Designing an antibody Fv against 4a-hydroxytetrahydrobiopterin dehydratase

The target is 4a-hydroxytetrahydrobiopterin dehydratase from Actinocrinis sp.: MAERAPLDHRTVEHLLGSLEGWTREGDTIRRVYQADDFPGAIHLVNVVAVLAEQARHHPDIDIRWRTLTFTLSTHDAGDKVTMADIRLAEQINDAISTQPAAR

The starting binder is an antibody Fv: VH: QVQLQQSGPELVKPGVSVKISCKASGYTLKLSRIYWVKQRPGQGLEWIGWINAHLGTLKYNEKFKGKATLTADTSSSTASMQLSSLTSEDSAVYFCARRYKGSMAYWGQGTSVTVSS VL: DIVLTQSPASLAVSLGQRATISCRASESYSPIFFIVINWYQQKPGQPPKLLIYRDPNLASGIPARFSGSGSRTDFTLTINPVEADDVATYYCQQYSYQPITFGSGTKLEIK

Computed backbone of the complex, before any changes:
């Protein structure tokens, strides 16, 4: 089901139209998210960790206080974006939507 | 203003299949996730699955795998659900709904399916 | 599956009084548990109507006499004051964990 074939940049840009907050950064896709506080940021990281383990596909996660940066690409596809990255990005967006509403 | 128009009621015999359509107007289907929900007469709500036509992604409630098949056509702004091998347990009203901030904010009017022998 | 148990199953409330509807979620799969609740109103022959999204946010066009509160596994919809137009069945819904599930429903009547 999940396809690990590399996607060209045009296809990635097209798919990003349905991925709120994600941008293409070279051969990766990336989303920055600011939580309400540090415990909230850590909570989201733990939720994403479970999703990543279930998908057997993992983002790079940069944690700077309450600001998270998720970066996705597929190593065994030449460090390019694949549908595995797109599917996990959609799941990360679902996880973000489970966070408390912004104040 | 988003509107979802569903196809009309279905009266069918057991063992056949039926296809329910859900057409979006005032907004493009390709930018949103469409949910499908079942409601048996006088009973509560049960999630069937969702589809995002633009991403080509979908998810089924395990209870409905093999029963329901979700498809979507972005050019016609139409999502569809096929119900196969119908039994009396499939008699219900079926709703489509559009995602809004993790919720089902815009609902179709519902499609009644009655399976009678 | 996350089971949402609503209580009461039905209630009758005088016009102008407060109605309180409870929704309790079953156990979490995760050591860090977080449930987000939506609330819907449904009148006979109609589709559900969104009241509260990502509790406690009020949906567009919904009067402020509807409010949501709660945390972790225990959530409450409050209608205060109750008006005649509020006769309906109310459902909570979670989407934090797959499958998406709805509460058992609570019928509100005017006595």
């Amino acid at each position: 089901m999940a396809e690990r074939a590399p996607l060209d940049h045009r296809t990635v840009e097209h798919l990003l139209g349905s991925l709120e907050g994600w941008t293409r950064e070279g051969d990766t896709i990336r989303r920055v998210y600011q939580a309400d506080d540090f415990p909230g940021a850590i909570h989201l990281v733990n939720v994403v960790a479970v999703l990543a383990e279930q998908a057997r596909h993992h983002p790079d996660i940069d944690i700077r206080w309450r600001t998270l940066t998720f970066t996705l690409s597929t190593h065994d596809a030449g460090d390019k974006v694949t549908m595995a990255d797109i599917r996990l990005a959609e799941q990360i967006n679902d996880a973000i939507s489970t966070q408390p509403a912004a104040r | 203003q988003v509107q979802l128009q569903q196809s009309g009621p279905e009266l069918v015999k057991p063992g056949v299949s039926v296809k329910i359509s859900c057409k979006a107007s005032g907004y493009t289907l390709k930018l949103s996730r469409i949910y499908w929900v079942k409601q048996r007469p006088g009973q509560g709500l049960e999630w069937i699955g969702w589809i995002n036509a633009h991403l080509g992604t979908l998810k089924y409630n395990e209870k409905f795998k093999g029963k329901a098949t979700l498809t979507a056509d972005t050019s016609s702004s139409t999502a569809s659900m096929q119900l196969s091998s119908l039994t009396s347990e499939d008699s219900a009203v079926y709703f489509c709904a559009r995602r809004y901030k993790g919720s089902m904010a815009y609902w179709g009017q519902g499609t009644s399916v009655t399976v009678s022998s | 599956d996350i089971v949402l148990t609503q209580s009461p199953a039905s209630l009758a409330v005088s016009l102008g009084q407060r109605a309180t509807i409870s929704c309790r979620a079953s156990e979490s799969y995760s050591p860090i548990f977080f449930i987000v609740i939506n609330w819907y109103q449904q009148k006979p022959g109609q589709p559900p109507k969104l009241l509260i999204y990502r509790d406690p946010n009020l949906a567009s066009g919904i009067p402020a006499r509807f409010s949501g509160s709660g945390s972790r596994t225990d959530f409450t919809l409050t209608i205060n004051p109750v008006e005649a137009d509020d006769v309906a069945t109310y459902y909570c819904q979670q989407y934090s964990y797959q499958p998406i599930t709805f509460g058992s429903g609570t019928k509100l009547e005017i006595k």

Every structure and binding effect here is computed, and none is measured. Binder residues are marked VH or VL, unmarked residues belong to the target, and numbering runs sequentially along each chain.

The site is mostly helical. VH H54 and VH L55 lie against the helix around L15 and S18, while VH R33 forms salt bridges with E90 and D94. The VL loops meet H43 and the stretch from S97 to P100, where a helix gives way to the target's tail. A script chooses the replacements, always building on the running best.

What happens with L to R at position 31 and G to E at 56 in VH, plus Y to N at 95 and S to G at 96 in VL? Predicted binding is reduced. The original VH residues only graze S18 and R87, but VL Y95 and VL S96, in CDR-L3, rest on T98, and the tyrosine hydrogen-bonds to the S97 backbone. Smaller side chains may give up that packing, though the design has no reliable pose to confirm it.

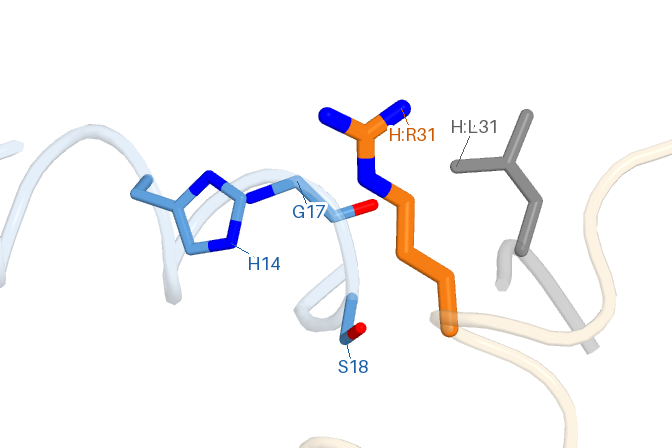
VH L to R at position 31 near H14, G17 and S18, with the old side chain gray, the new one orange and target residues blue. Dashes in these pictures mark polar contacts in a single prediction; a bond that most other predictions lack is treated as absent in the text.

How about N to R at position 52 in VH, with I to T at 32, N to R at 57 and Y to M at 95 in VL? The modelled interaction gets much weaker, and the binder's placement becomes uncertain. The asparagines sit at the fringes of S18, E90 and A101, where arginines might not fit. VL I32 also stands to lose its packing against H43, and VL Y95 its bond to S97, so the blame cannot be assigned.

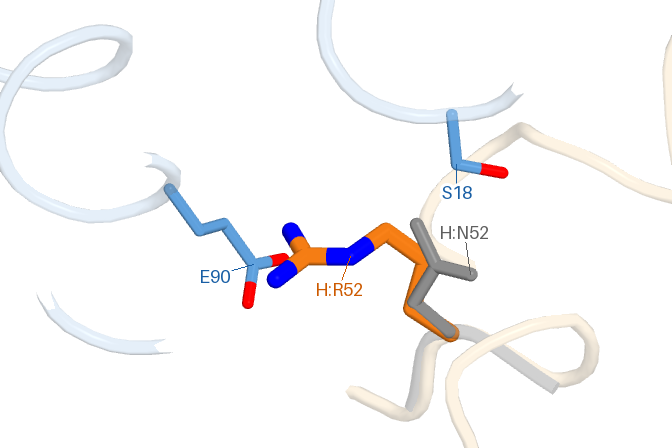
VH N to R at position 52, overlaid on the earlier pose beside S18 and E90.

What does V to T at position 36 in VL do alone? It is expected to hurt. This CDR-L1 valine lies against T98, and threonine keeps its shape while trading a methyl for a hydroxyl. Burying a hydroxyl is costly unless it finds a partner, which may be the trouble in this setting, although no dependable pose emerges.

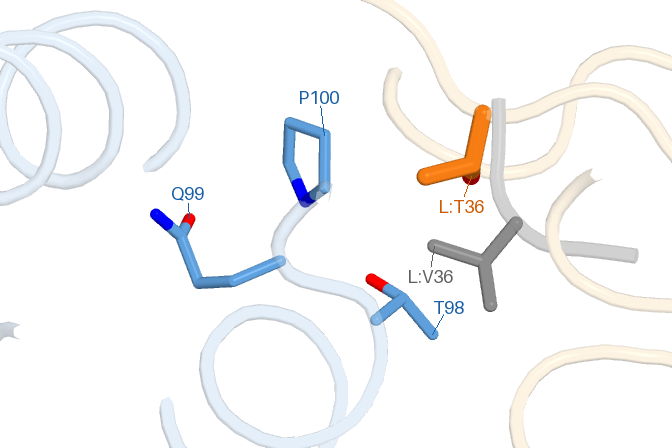
VL V to T at position 36, with T98, Q99 and P100.

Suppose VL takes both I to L at position 32 and V to T at 36? Predicted binding is greatly reduced. The residues touching H43 and T98 change together, perhaps unsettling CDR-L1, but the new contacts are too uncertain to explain so large a loss.

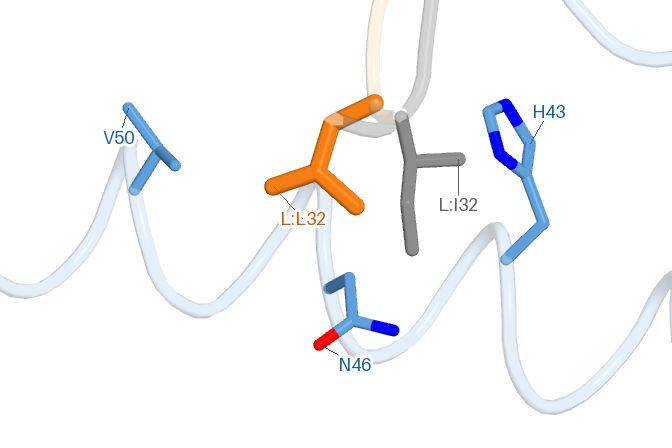
VL I to L at position 32, overlaid on the earlier pose near H43, N46 and V50.

What follows from G to I at position 56 in VH, with F to G at 34, V to I at 36 and R to Y at 54 in VL? The set is expected to hurt badly, and it yields no trustworthy pose. It removes the VL F34 ring from H43 and P100, along with the CDR-L2 arginine that bonds to the Q99 backbone. It also adds bulk beside R87 and T98. Any of these could contribute.

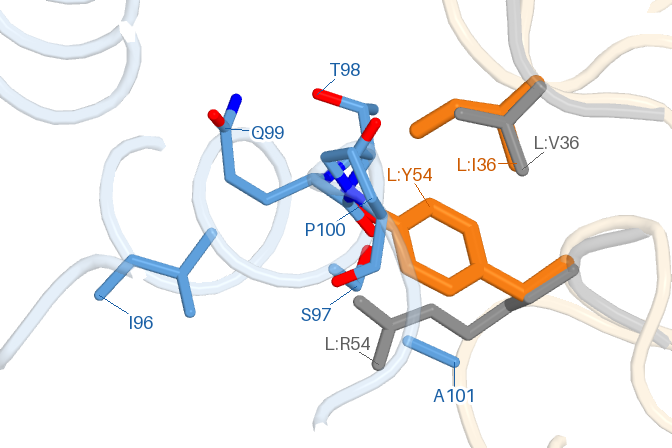
VL R to Y at position 54 and V to I at 36, overlaid on the earlier pose along I96 to A101.

And G to Q at position 102 in VH, by itself? The modelled interaction becomes far weaker, with no clear placement for the binder. This CDR-H3 glycine has no lasting contact with the target, so contacts do not explain the result. The loop may need glycine's small size or backbone freedom.

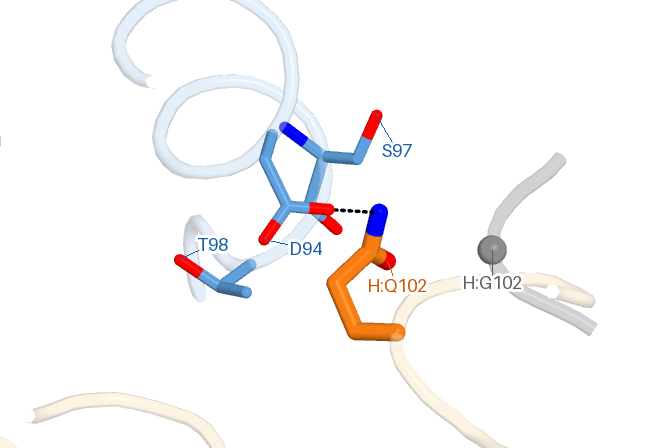
VH G to Q at position 102, with D94, S97 and T98.

How does the design fare with W to F at position 50 and R to K at 99 in VH, plus I to Y at 32 and F to H at 34 in VL? Predicted binding is reduced. The original VH residues only brush E90, D94 and S97, whereas the VL pair gives H43 nonpolar cover. More polar rings may suit that patch less well, but the new pose is unresolved and the effects cannot be separated.

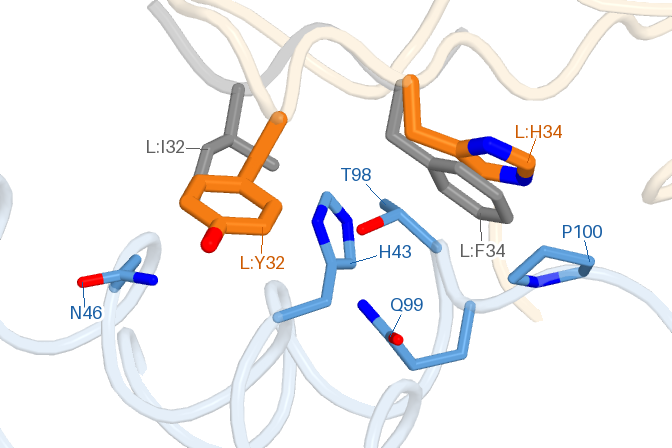
VL F to H at position 34 and I to Y at 32, near H43, N46 and P100.

What about just I to L at position 32 in VL? Predicted binding is essentially unchanged. Leucine still lies against H43 and adds a backbone hydrogen bond with it, to no evident benefit. Either isomer seems acceptable here, and the starting design remains the running best.

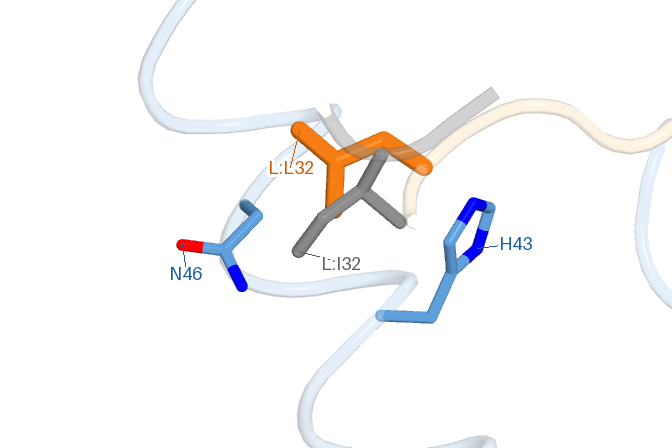
VL I to L at position 32, beside H43 and N46.

What if VL combines I to L at position 32, V to T at 36, P to R at 56 and N to I at 57? The modelled interaction gets stronger, and all four replacements pass into the running best. VL L32 now meets N46, while VL T36 hydrogen-bonds to the T98 backbone and nestles against T98 and P100. In CDR-L2, VL I57 covers A101, which asparagine hardly reached. VL R56, replacing a proline with no steady contact, approaches the like-charged R103. Elsewhere, VH N52 gains a hydrogen bond to E90 and VH H54 loses one to H14.

The replacements at VL 32 and 36 do badly as a pair, so the CDR-L2 changes jointly make the difference. They may seat the target's tail where the threonine can find its partner.

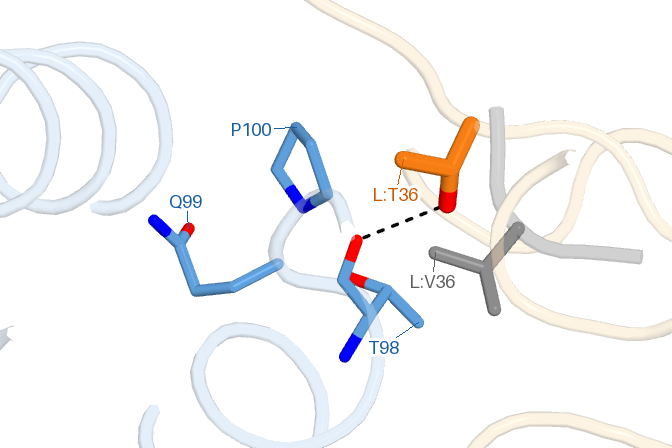
VL V to T at position 36, alongside T98, Q99 and P100.

What comes of F to I at position 34 in VL? Predicted binding is greatly improved, and the isoleucine is carried forward. The phenylalanine in the running best touches H43 and N46, whereas isoleucine touches H43 and P100. A compact, branched side chain probably fits better between helix and tail. This lone replacement earns the credit, even though VH N52 loses its bond to E90.

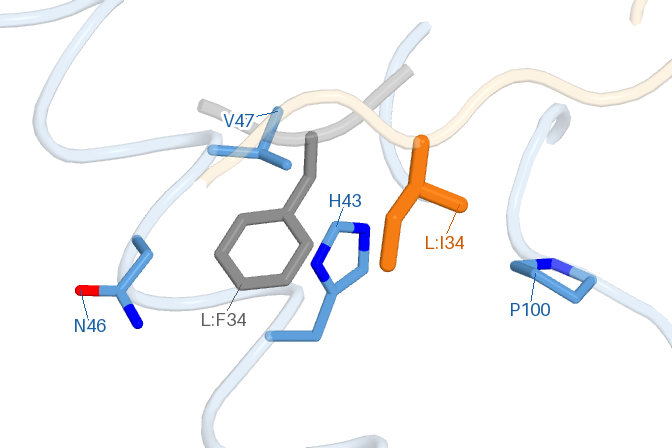
VL F to I at position 34, among H43, N46, V47 and P100.

Where do H to I at position 54 in VH and Y to K at 95 in VL lead? Together they are expected to help, and both join the running best. In CDR-H2, isoleucine gives up histidine's contacts with H14 but stays against L15 and S18. Lysine trades tyrosine's packing on T98 for hydrogen bonds to the backbone and side chain of S97, plausibly a good role for a flexible donor near a helix end. VH N52 also gains a bond to S18, and VL L32 reaches V47. Neither replacement can be credited separately.

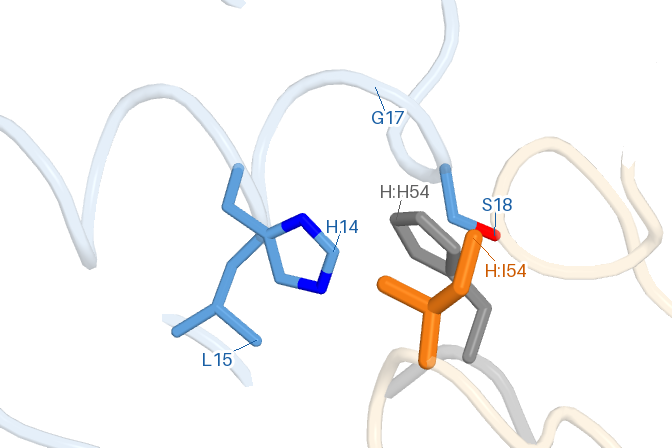
VH H to I at position 54, with H14, L15, G17 and S18.

What is the effect of T to S at position 57 in VH with R to G at 54 in VL? The modelled interaction is much weaker, and no reliable pose remains. VH T57 leans on R87 and E90 and hydrogen-bonds to the latter. VL R54 lies along S97 and A101, bonding to the backbone of Q99 and P100. Serine keeps a hydroxyl while glycine keeps no side chain, so the lost arginine is the likelier cause, though it is not isolated.

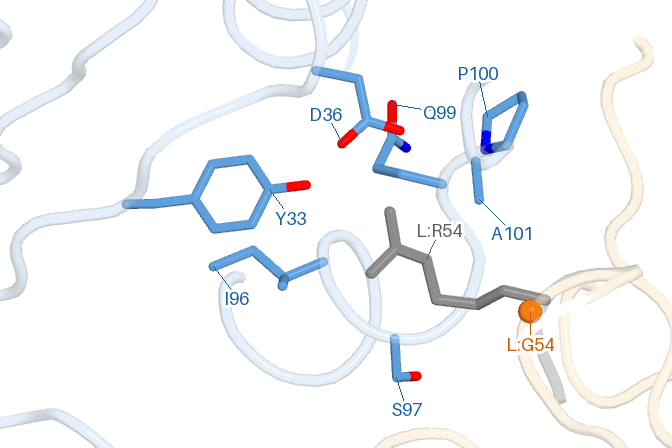
VL R to G at position 54, overlaid on the earlier pose near S97, Q99, P100 and A101.

How about R to E at position 99 in VH, with L to I at 32, R to I at 56 and P to R at 99 in VL? Predicted binding is reduced. VH R99, in CDR-H3, by now forms a salt bridge with D94, and glutamate puts acid beside acid. VL I32 misses the leucine's contact with V50, and VL position 99 makes no steady contact either way. The losses apparently outweigh both the removal of a like charge near R103 and a new salt bridge from VL K95 to D94.

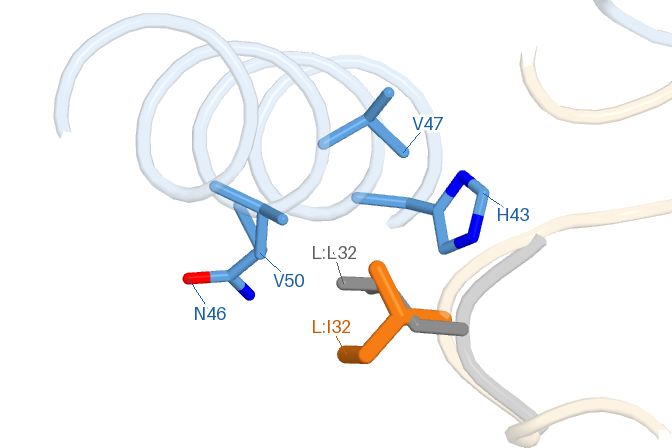
VL L to I at position 32, with H43, N46, V47 and V50.

Suppose VH takes S to K at position 32, R to Y at 33 and R to I at 99, while VL takes T to K at 36? This is expected to hurt severely. The arginines that pair with E90 and D94 disappear, and long lysines replace small residues near S18 and T98. Lost charge pairing is a reasonable explanation, but with the pose uncertain, crowding could matter too.

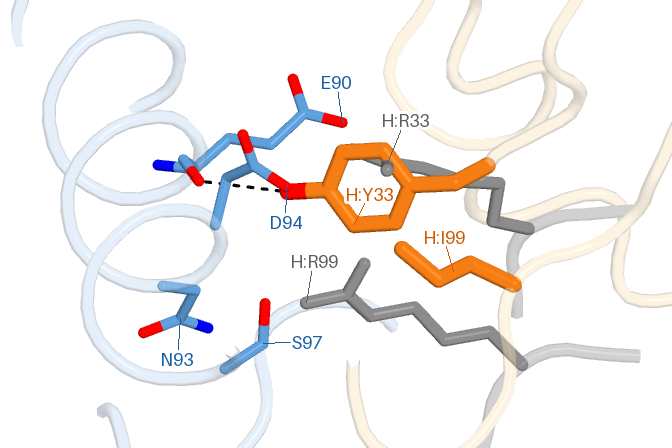
VH R to Y at position 33 and R to I at 99, near E90, N93, D94 and S97.

What happens with S to G at position 32 and I to F at 54 in VH, plus L to S at 32 and T to S at 36 in VL? The modelled interaction gets weaker. VH F54 extends its packing to H14 and G17, and VH G32 gives up only a glancing touch on S18. However, VL S32 loses leucine's hold on N46, V47 and V50, and VL S36 keeps the T98 backbone bond without threonine's packing. VL K95 also lets go of S97. The VL losses probably dominate.

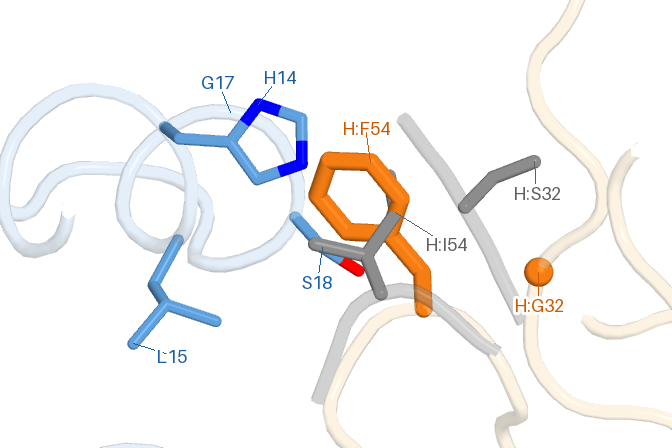
VH I to F at position 54 and S to G at 32, with H14, L15, G17 and S18.

The overall best carries VH I54 with VL L32, VL I34, VL T36, VL R56, VL I57 and VL K95, and its predicted binding is greatly improved over the start, in a confidently modelled complex.

Its sequence is: VH: QVQLQQSGPELVKPGVSVKISCKASGYTLKLSRIYWVKQRPGQGLEWIGWINAILGTLKYNEKFKGKATLTADTSSSTASMQLSSLTSEDSAVYFCARRYKGSMAYWGQGTSVTVSS VL: DIVLTQSPASLAVSLGQRATISCRASESYSPLFIITINWYQQKPGQPPKLLIYRDRILASGIPARFSGSGSRTDFTLTINPVEADDVATYYCQQKSYQPITFGSGTKLEIK

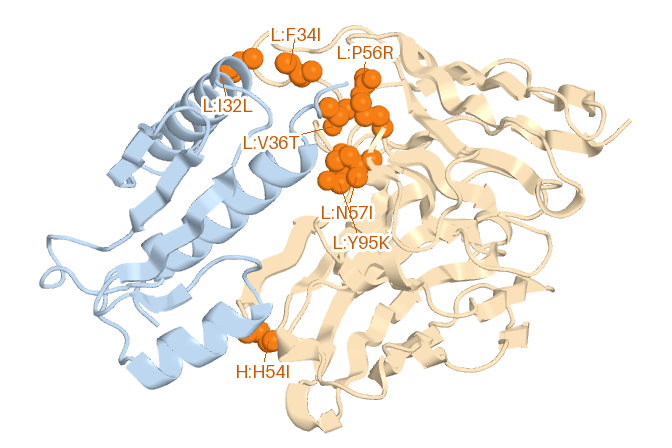
The whole final complex, with the target pale blue, the binder pale orange and side chains that differ from the start as orange spheres.

What, then, does this target want? In VH, the predictions favor arginines at 33 and 99 facing the acidic patch of E90 and D94, a threonine at 57 bonding to E90, and aliphatic residues at 54 and 55 against L15 and S18. In VL, they favor leucine at 32 along N46, V47 and V50 and, most clearly, isoleucine at 34 between H43 and P100. The stretch from S97 to P100 takes hydrogen bonds from VL K95, VL T36 and VL R54, with the threonine favored only in designs that also carry VL R56 and VL I57.

The predictions argue against glutamine in place of VH G102. Less directly, since the replacements come in groups, they also argue against putting an acid beside D94, removing the arginines that bond to the target, and shrinking the CDR-L1 side chains that pack against helix and tail.